Designing a minibinder for a chlamydial secretion chaperone

A phenylalanine on one of the target's strands sits among hydrophobic side chains, beside a helix carrying both charged and nonpolar groups. The target is a type III secretion system chaperone from Chlamydiia, and the binder has 64 residues, with two helices joined by a loop. All structures and binding outcomes here are computed predictions, not measurements.

Target: MPAHTFESLLRELSEKIQLPLESSSNNNISLKLKDNEVVLQKDSKQPFLIISFEIAEIPIGRYRENLLREALKFNALNQLHAGVFAFSKKEQKLILFEMLPFSDISADQVFSIMQLLSEKVSLWKEALNRGNTPMIDPSSQARSGGGIFGIRP

Starting binder: MKELIKIEFIQKMKGYISSFKKMLRFSKSNKDDDGDYAVPEEMIKLLKKEMFKDFKEFLKKMKE

Folding the sequences together gives this model.
Amino acid sequence: MPAHTFESLLRELSEKIQLPLESSSNNNISLKLKDNEVVLQKDSKQPFLIISFEIAEIPIGRYRENLLREALKFNALNQLHAGVFAFSKKEQKLILFEMLPFSDISADQVFSIMQLLSEKVSLWKEALNRGNTPMIDPSSQARSGGGIFGIRP
Amino acid sequence: MKELIKIEFIQKMKGYISSFKKMLRFSKSNKDDDGDYAVPEEMIKLLKKEMFKDFKEFLKKMKE
């Protein structure tokens, strides 16, 4: 049965991963998946779950422009995969998030999506640590199954 | 062949639009900020440039 509230989703998810997920605030909870912290939050207006990861602070410059251009290319494939990149001007941080309506999701699906997004976050963090930009160009990735990071689940 | 090029282009434009709508909703959910939390002007400018670039590439492919 799909989760219909944030609280029921958290209860089911807590049972699945065997960790208490009780929120200290009404609408947000943080948890760690391997080396990535994920925030689960309830949208204030609509019955949507928000799953978000903060990736890294990126200072102004050409590297940031190139990075955001690649993030937007990833977003253009949104019809094929979960996850949307965004950028916080206030925190100067790259973000990966997803929004899901409570009526359409189960705790199993949420956990699967969290894991998929966490894998993408790890890949982007690794590229950032090396000063590279992740490549989404199909021609440069074609021989190794080039759309893998575009995620065909 | 030209049909696949059209399909690919339409899918990409839908992706830009759907992700932009999601960014706007995400920004509203985090309105502690001044409303540009998830999609600052810098990102909007780049989005417009990338969409226009893809449109030009589409037109070029349709000529051949």

Each round changes the parent, the best design so far.

Round 1. Does Q11R/Y37R/L46Q/E50D make the binder stickier? Result: no, it is predicted to be far less sticky. In the parent, loop residue Tyr37 rests on target Ser88 and Ile95, Leu46 on target Glu65 and Leu68, and Glu50 pairs with target Arg69. The variant cannot be placed reliably, leaving the cause unresolved.

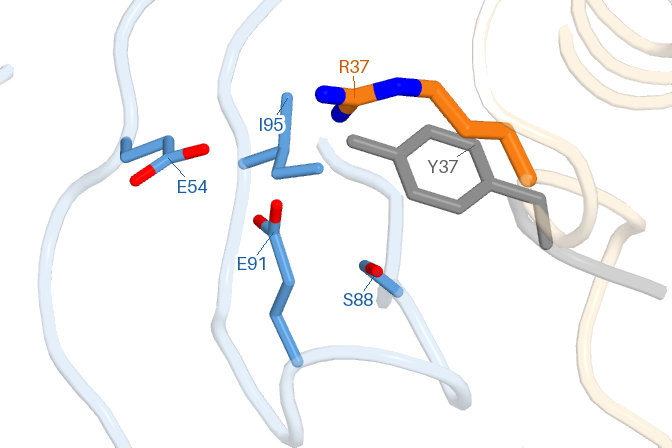
Y37R near target Ser88 and Ile95, with the old side chain gray, the new one orange and target residues blue. Throughout, dashed lines are the polar contacts of just the one model drawn; only those that persist from model to model count as bonds in the text.

Round 2. Is binding tighter, looser or the same with G15D/F26M/S29N/D33E? Result: much looser, by prediction. In the first helix, Phe26 covers the target's Ile50, Ser52, Ile95 and Phe97, whereas methionine keeps only Phe97. The hydrogen bond to target Asp43 and salt bridge to target Lys90 also disappear.

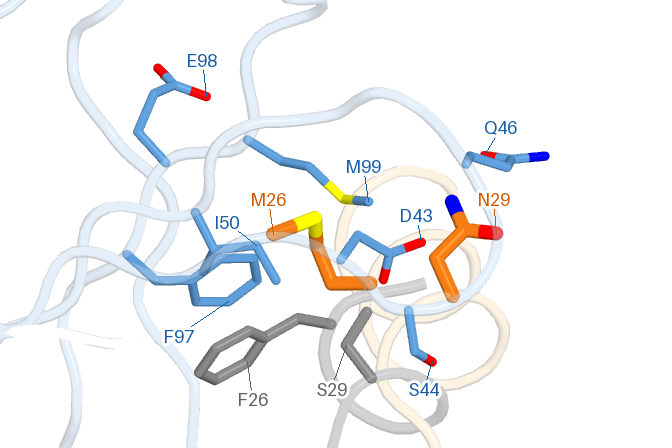
F26M/S29N with target Asp43, Ile50, Phe97 and Met99.

Round 3. Would S19E/D33E/E42K/L47V outcompete the parent? Result: no, it is expected to lose badly. No dependable pose emerges. Binder Glu42 originally pairs with target Arg64, so a lysine there may be repelled, though the other changes could matter as much.

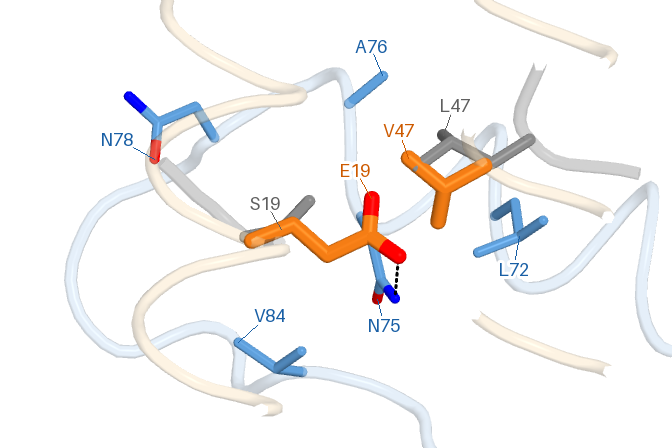
S19E/L47V with target Leu72, Asn75 and Val84.

Round 4. Is S19L/K22H/R25V/A38E a better binder than the parent? Result: no, a far poorer one in the model. The parent's Lys22 lies across target Val84 and Phe97 and pairs with Glu98, while its Arg25 meets target Met99. Shorter replacements may not reach, but the variant's placement is too uncertain to tell.

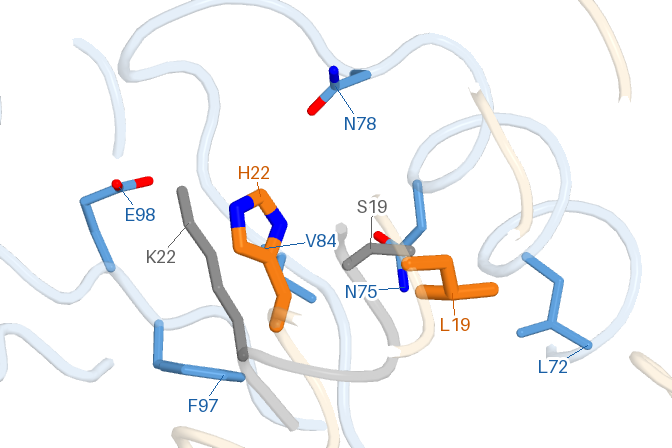
K22H/S19L with target Asn75, Val84, Phe97 and Glu98.

Round 5. Does binding survive K22T/F26Y/D33E/P40S intact? Result: no, predicted binding weakens. The binder loses its salt bridges to target Glu98 and Lys90, and Ser40 only grazes the loop proline's former partners. Tyr26 keeps target Ile50 and Phe97 but loses Ser52 and Ile95, perhaps because a hydroxyl suits this greasy patch poorly.

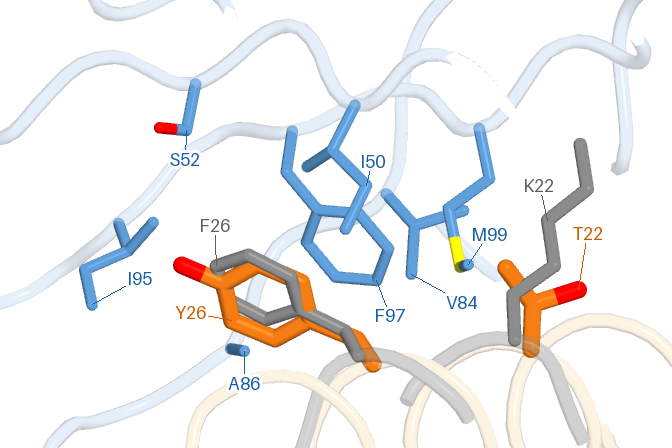
F26Y/K22T with target Ile50, Val84, Ile95 and Phe97.

Round 6. Will G15S/M23L/Y37L/P40A bind worse? Result: yes, much worse, as modelled. Binder Ser15 gains a hydrogen bond to the backbone of target Ala76, and residue 23 trades target Phe97 for Val84. However, Leu37 and Ala40 largely let go, suggesting a loosened binder loop.

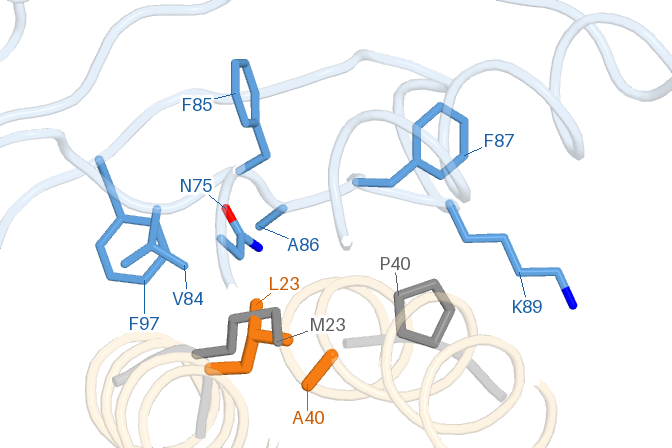
M23L/P40A with target Val84, Ala86, Phe87 and Phe97.

Round 7. Does Q11T/S19Q/N30Y/D33E make the binder stickier? Result: no, its computed grip is far weaker. Binder Gln19 adds hydrogen bonds to target Asn75 and the Leu72 backbone, and Tyr30 to target Glu54 and Glu91. Contacts with target Val84 and Lys90 go, but with so many gains, the contacts do not explain the large drop.

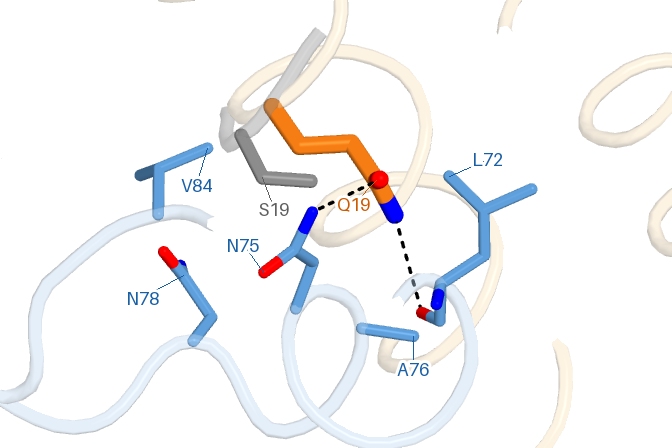
S19Q with target Leu72, Asn75 and Val84.

Round 8. Tighter, looser or the same with L47I/E50I? Result: looser, the model predicts. Both isoleucines, on the second helix, touch target Leu72. Ile50 also touches target Arg69 but cannot pair with its charge as glutamate does, a plausible cost.

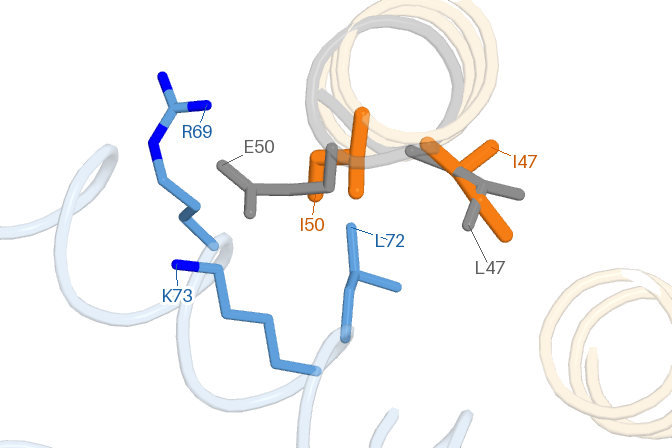
E50I/L47I with target Arg69, Leu72 and Lys73.

Round 9. Would F26M/E42Y outcompete the parent? Result: no, it is predicted to fall far behind. Binder Met26 misses target Ser52 and Ile95, and Tyr42 keeps target Leu68 but gives up the Arg64 salt bridge. Either loss could be responsible.

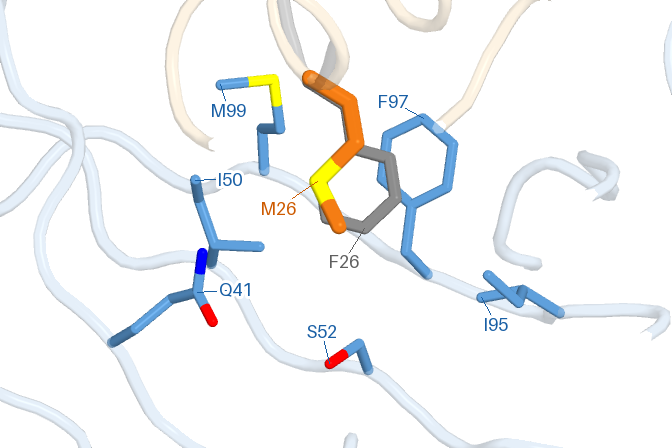
F26M with target Ile50, Ser52, Ile95 and Phe97.

Round 10. Is F26L/L47F the better binder? Result: no, it is modelled as much poorer. Binder Phe47 meets target Leu72 just as leucine does. Leu26 picks up target Met99 but loses Ser52 and Ile95, suggesting that this patch needs phenylalanine's shape as well as its hydrophobicity.

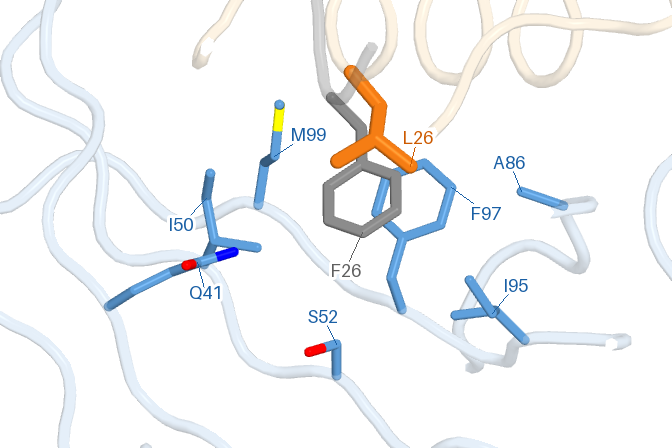
F26L with target Ile50, Ile95, Phe97 and Met99.

Round 11. Does binding survive G15S/Y16F/S18Q/D33Q intact? Result: no, it weakens sharply in the prediction. Binder Phe16 extends beyond target Ala76 to Leu72, Asn75 and Phe149. However, Ser18's hydrogen bonds to target Asn78 and Gln79 vanish, as do the Lys90 salt bridge and binder Leu47's contact with Leu72. These losses may outweigh the gain.

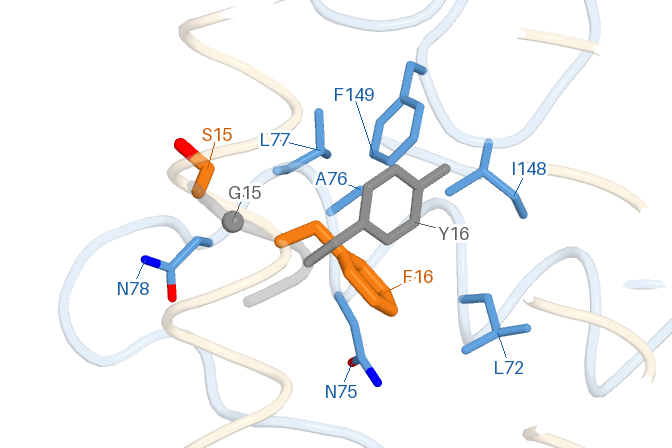
Y16F/G15S with target Leu72, Ala76, Asn78 and Phe149.

Round 12. Will G15L/D36I/E42Q/M43L bind worse? Result: yes, it is expected to be far worse. The model finds no convincing arrangement. Glutamine removes the charge that pairs with target Arg64, and leucine adds bulk where binder Gly15 lies near target Ala76. Either might contribute.

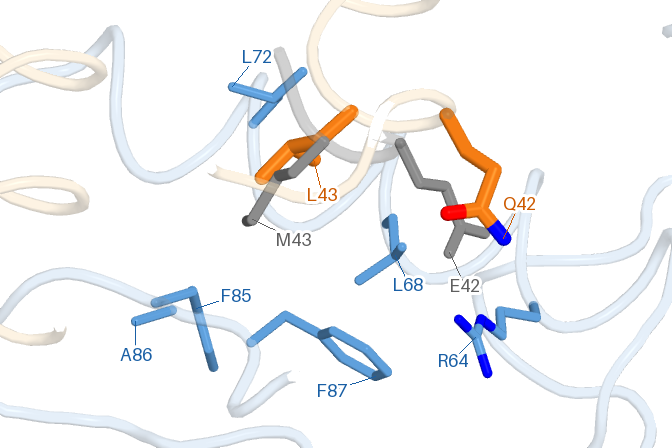
M43L/E42Q with target Arg64, Leu68, Leu72 and Ala86.

Round 13. Does G15D/M23R make the binder stickier? Result: no, far less sticky by prediction. The parent's Met23 nestles against target Ala86 and Phe97, where burying arginine's charge would probably be costly. With no trustworthy pose and Asp15 also present, this remains an inference.

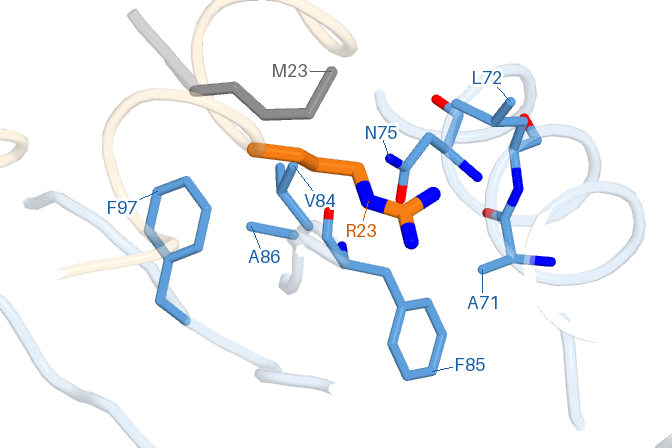
M23R, with the variant laid onto the parent's pose, near target Val84, Ala86 and Phe97.

Round 14. Tighter, looser or the same with L47Y/E50D? Result: predicted to be much looser. Binder Tyr47 still touches target Leu72, but Asp50 loses the Arg69 salt bridge, perhaps because aspartate is too short. Binder Ala38 also loses its backbone hydrogen bond to target Phe87.

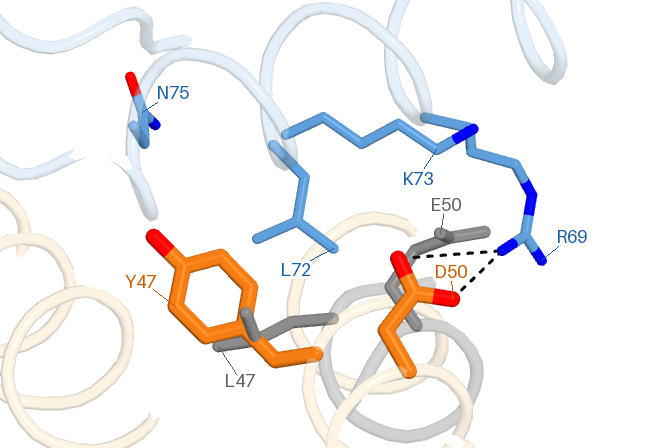
E50D/L47Y with target Arg69, Leu72 and Lys73.

Round 15. Would M43V/K49E outcompete the parent? Result: yes, the prediction is that it would. Both changes lie in the second helix. Val43 only brushes the target, giving up methionine's firm contact with Leu72 and Ala86. Lys49 has no lasting partner, whereas Glu49 pairs with target Arg69, despite the like charge of nearby Glu65. Binder Leu46 also gains contact with Arg69. The new salt bridge plausibly helps, though neither change is tested alone. This variant becomes the parent.

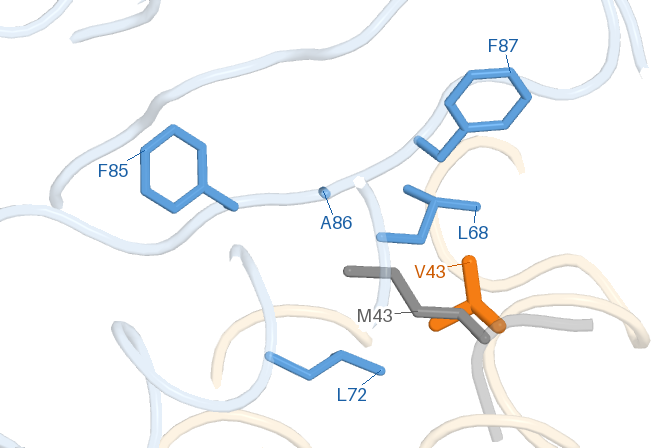
M43V with target Leu68, Leu72, Ala86 and Phe87.

Round 16. Is S19Y/A38F a better binder than this parent? Result: no, a far poorer one, as computed. Binder Tyr19 spreads over target Leu72, Asn75, Ala76 and Val84, and Phe38 meets target Ser88 and Ile95. Yet binder Tyr37 loses those same partners and Leu47 loses Leu72, so the rings may be displacing existing contacts.

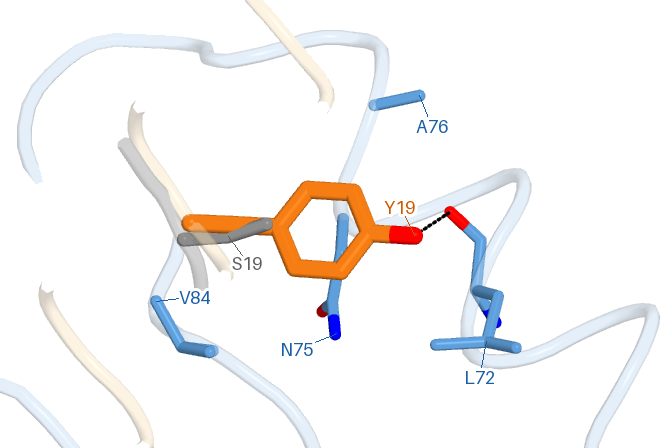
S19Y with target Leu72, Asn75, Ala76 and Val84.

Round 17. Does binding survive K12L/D32E/K45R/D54L intact? Result: yes, and it is predicted to improve. Lys12 and Asp54, on different binder helices, have little or no target contact. As leucines, both reach target Phe149, and Leu12 also meets Ala76 and Ile151. Binder Ile5 and Glu8 engage the same target loop, probably enlarging the buried surface. Arg45 pairs with target Glu65, although it sits near Arg69's like charge, and Glu32 stays peripheral. Binder Met23 loses target Phe97, and Tyr37 loses Ser88 and Ile95. No change can be credited alone, and all carry forward.

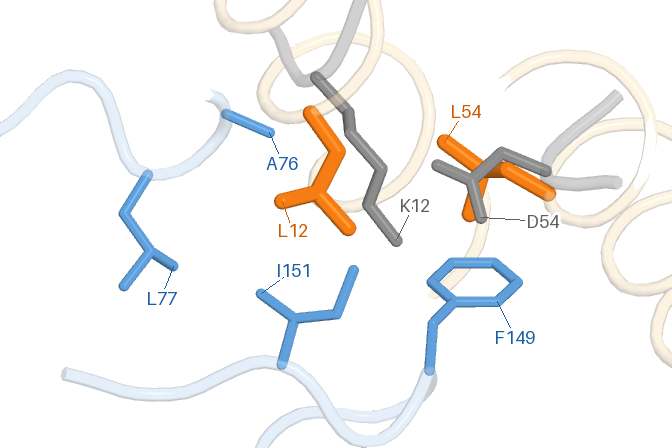
K12L/D54L with target Ala76, Phe149 and Ile151.

The best design is the starting binder with K12L/D32E/M43V/K45R/K49E/D54L, and its interface is predicted with confidence.

Final binder: MKELIKIEFIQLMKGYISSFKKMLRFSKSNKEDDGDYAVPEEVIRLLKEEMFKLFKEFLKKMKE

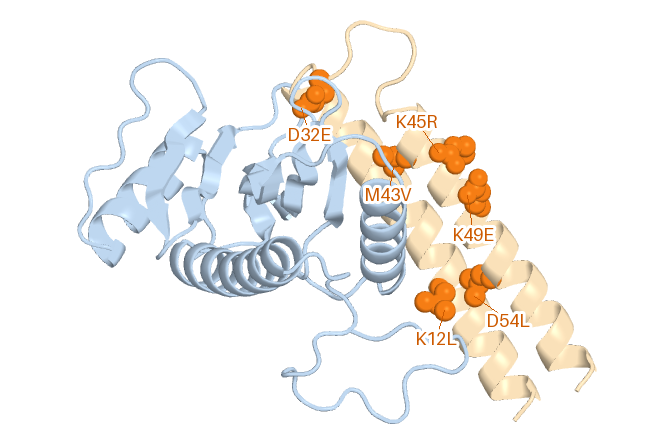
The final complex, with the target pale blue, the binder pale orange and side chains that differ from the start as orange spheres.

The predictions favor a binder that covers two hydrophobic areas of the target. The strand patch of Ile50, Ile95 and Phe97 suits phenylalanine at binder position 26, with Lys22 alongside. The loop bearing Ile148, Phe149 and Ile151 suits nonpolar groups, including binder Leu12 and Leu54, supported by Ile5, Phe9 and Phe58.

Along the target's helix, the predictions favor leucines at binder positions 46 and 47, against Leu68 and Leu72, and matched charges around them. Glutamate at binder position 42 faces Arg64, glutamates at 49 and 50 face Arg69, and arginine at 45 faces Glu65.

They argue against replacing binder Phe26, enlarging Gly15 or Ser19, adding charge at 23, and shortening or neutralizing the glutamates at 42 and 50. Because every round combines changes, these preferences are inferences, and extra contacts alone do not guarantee better predicted binding.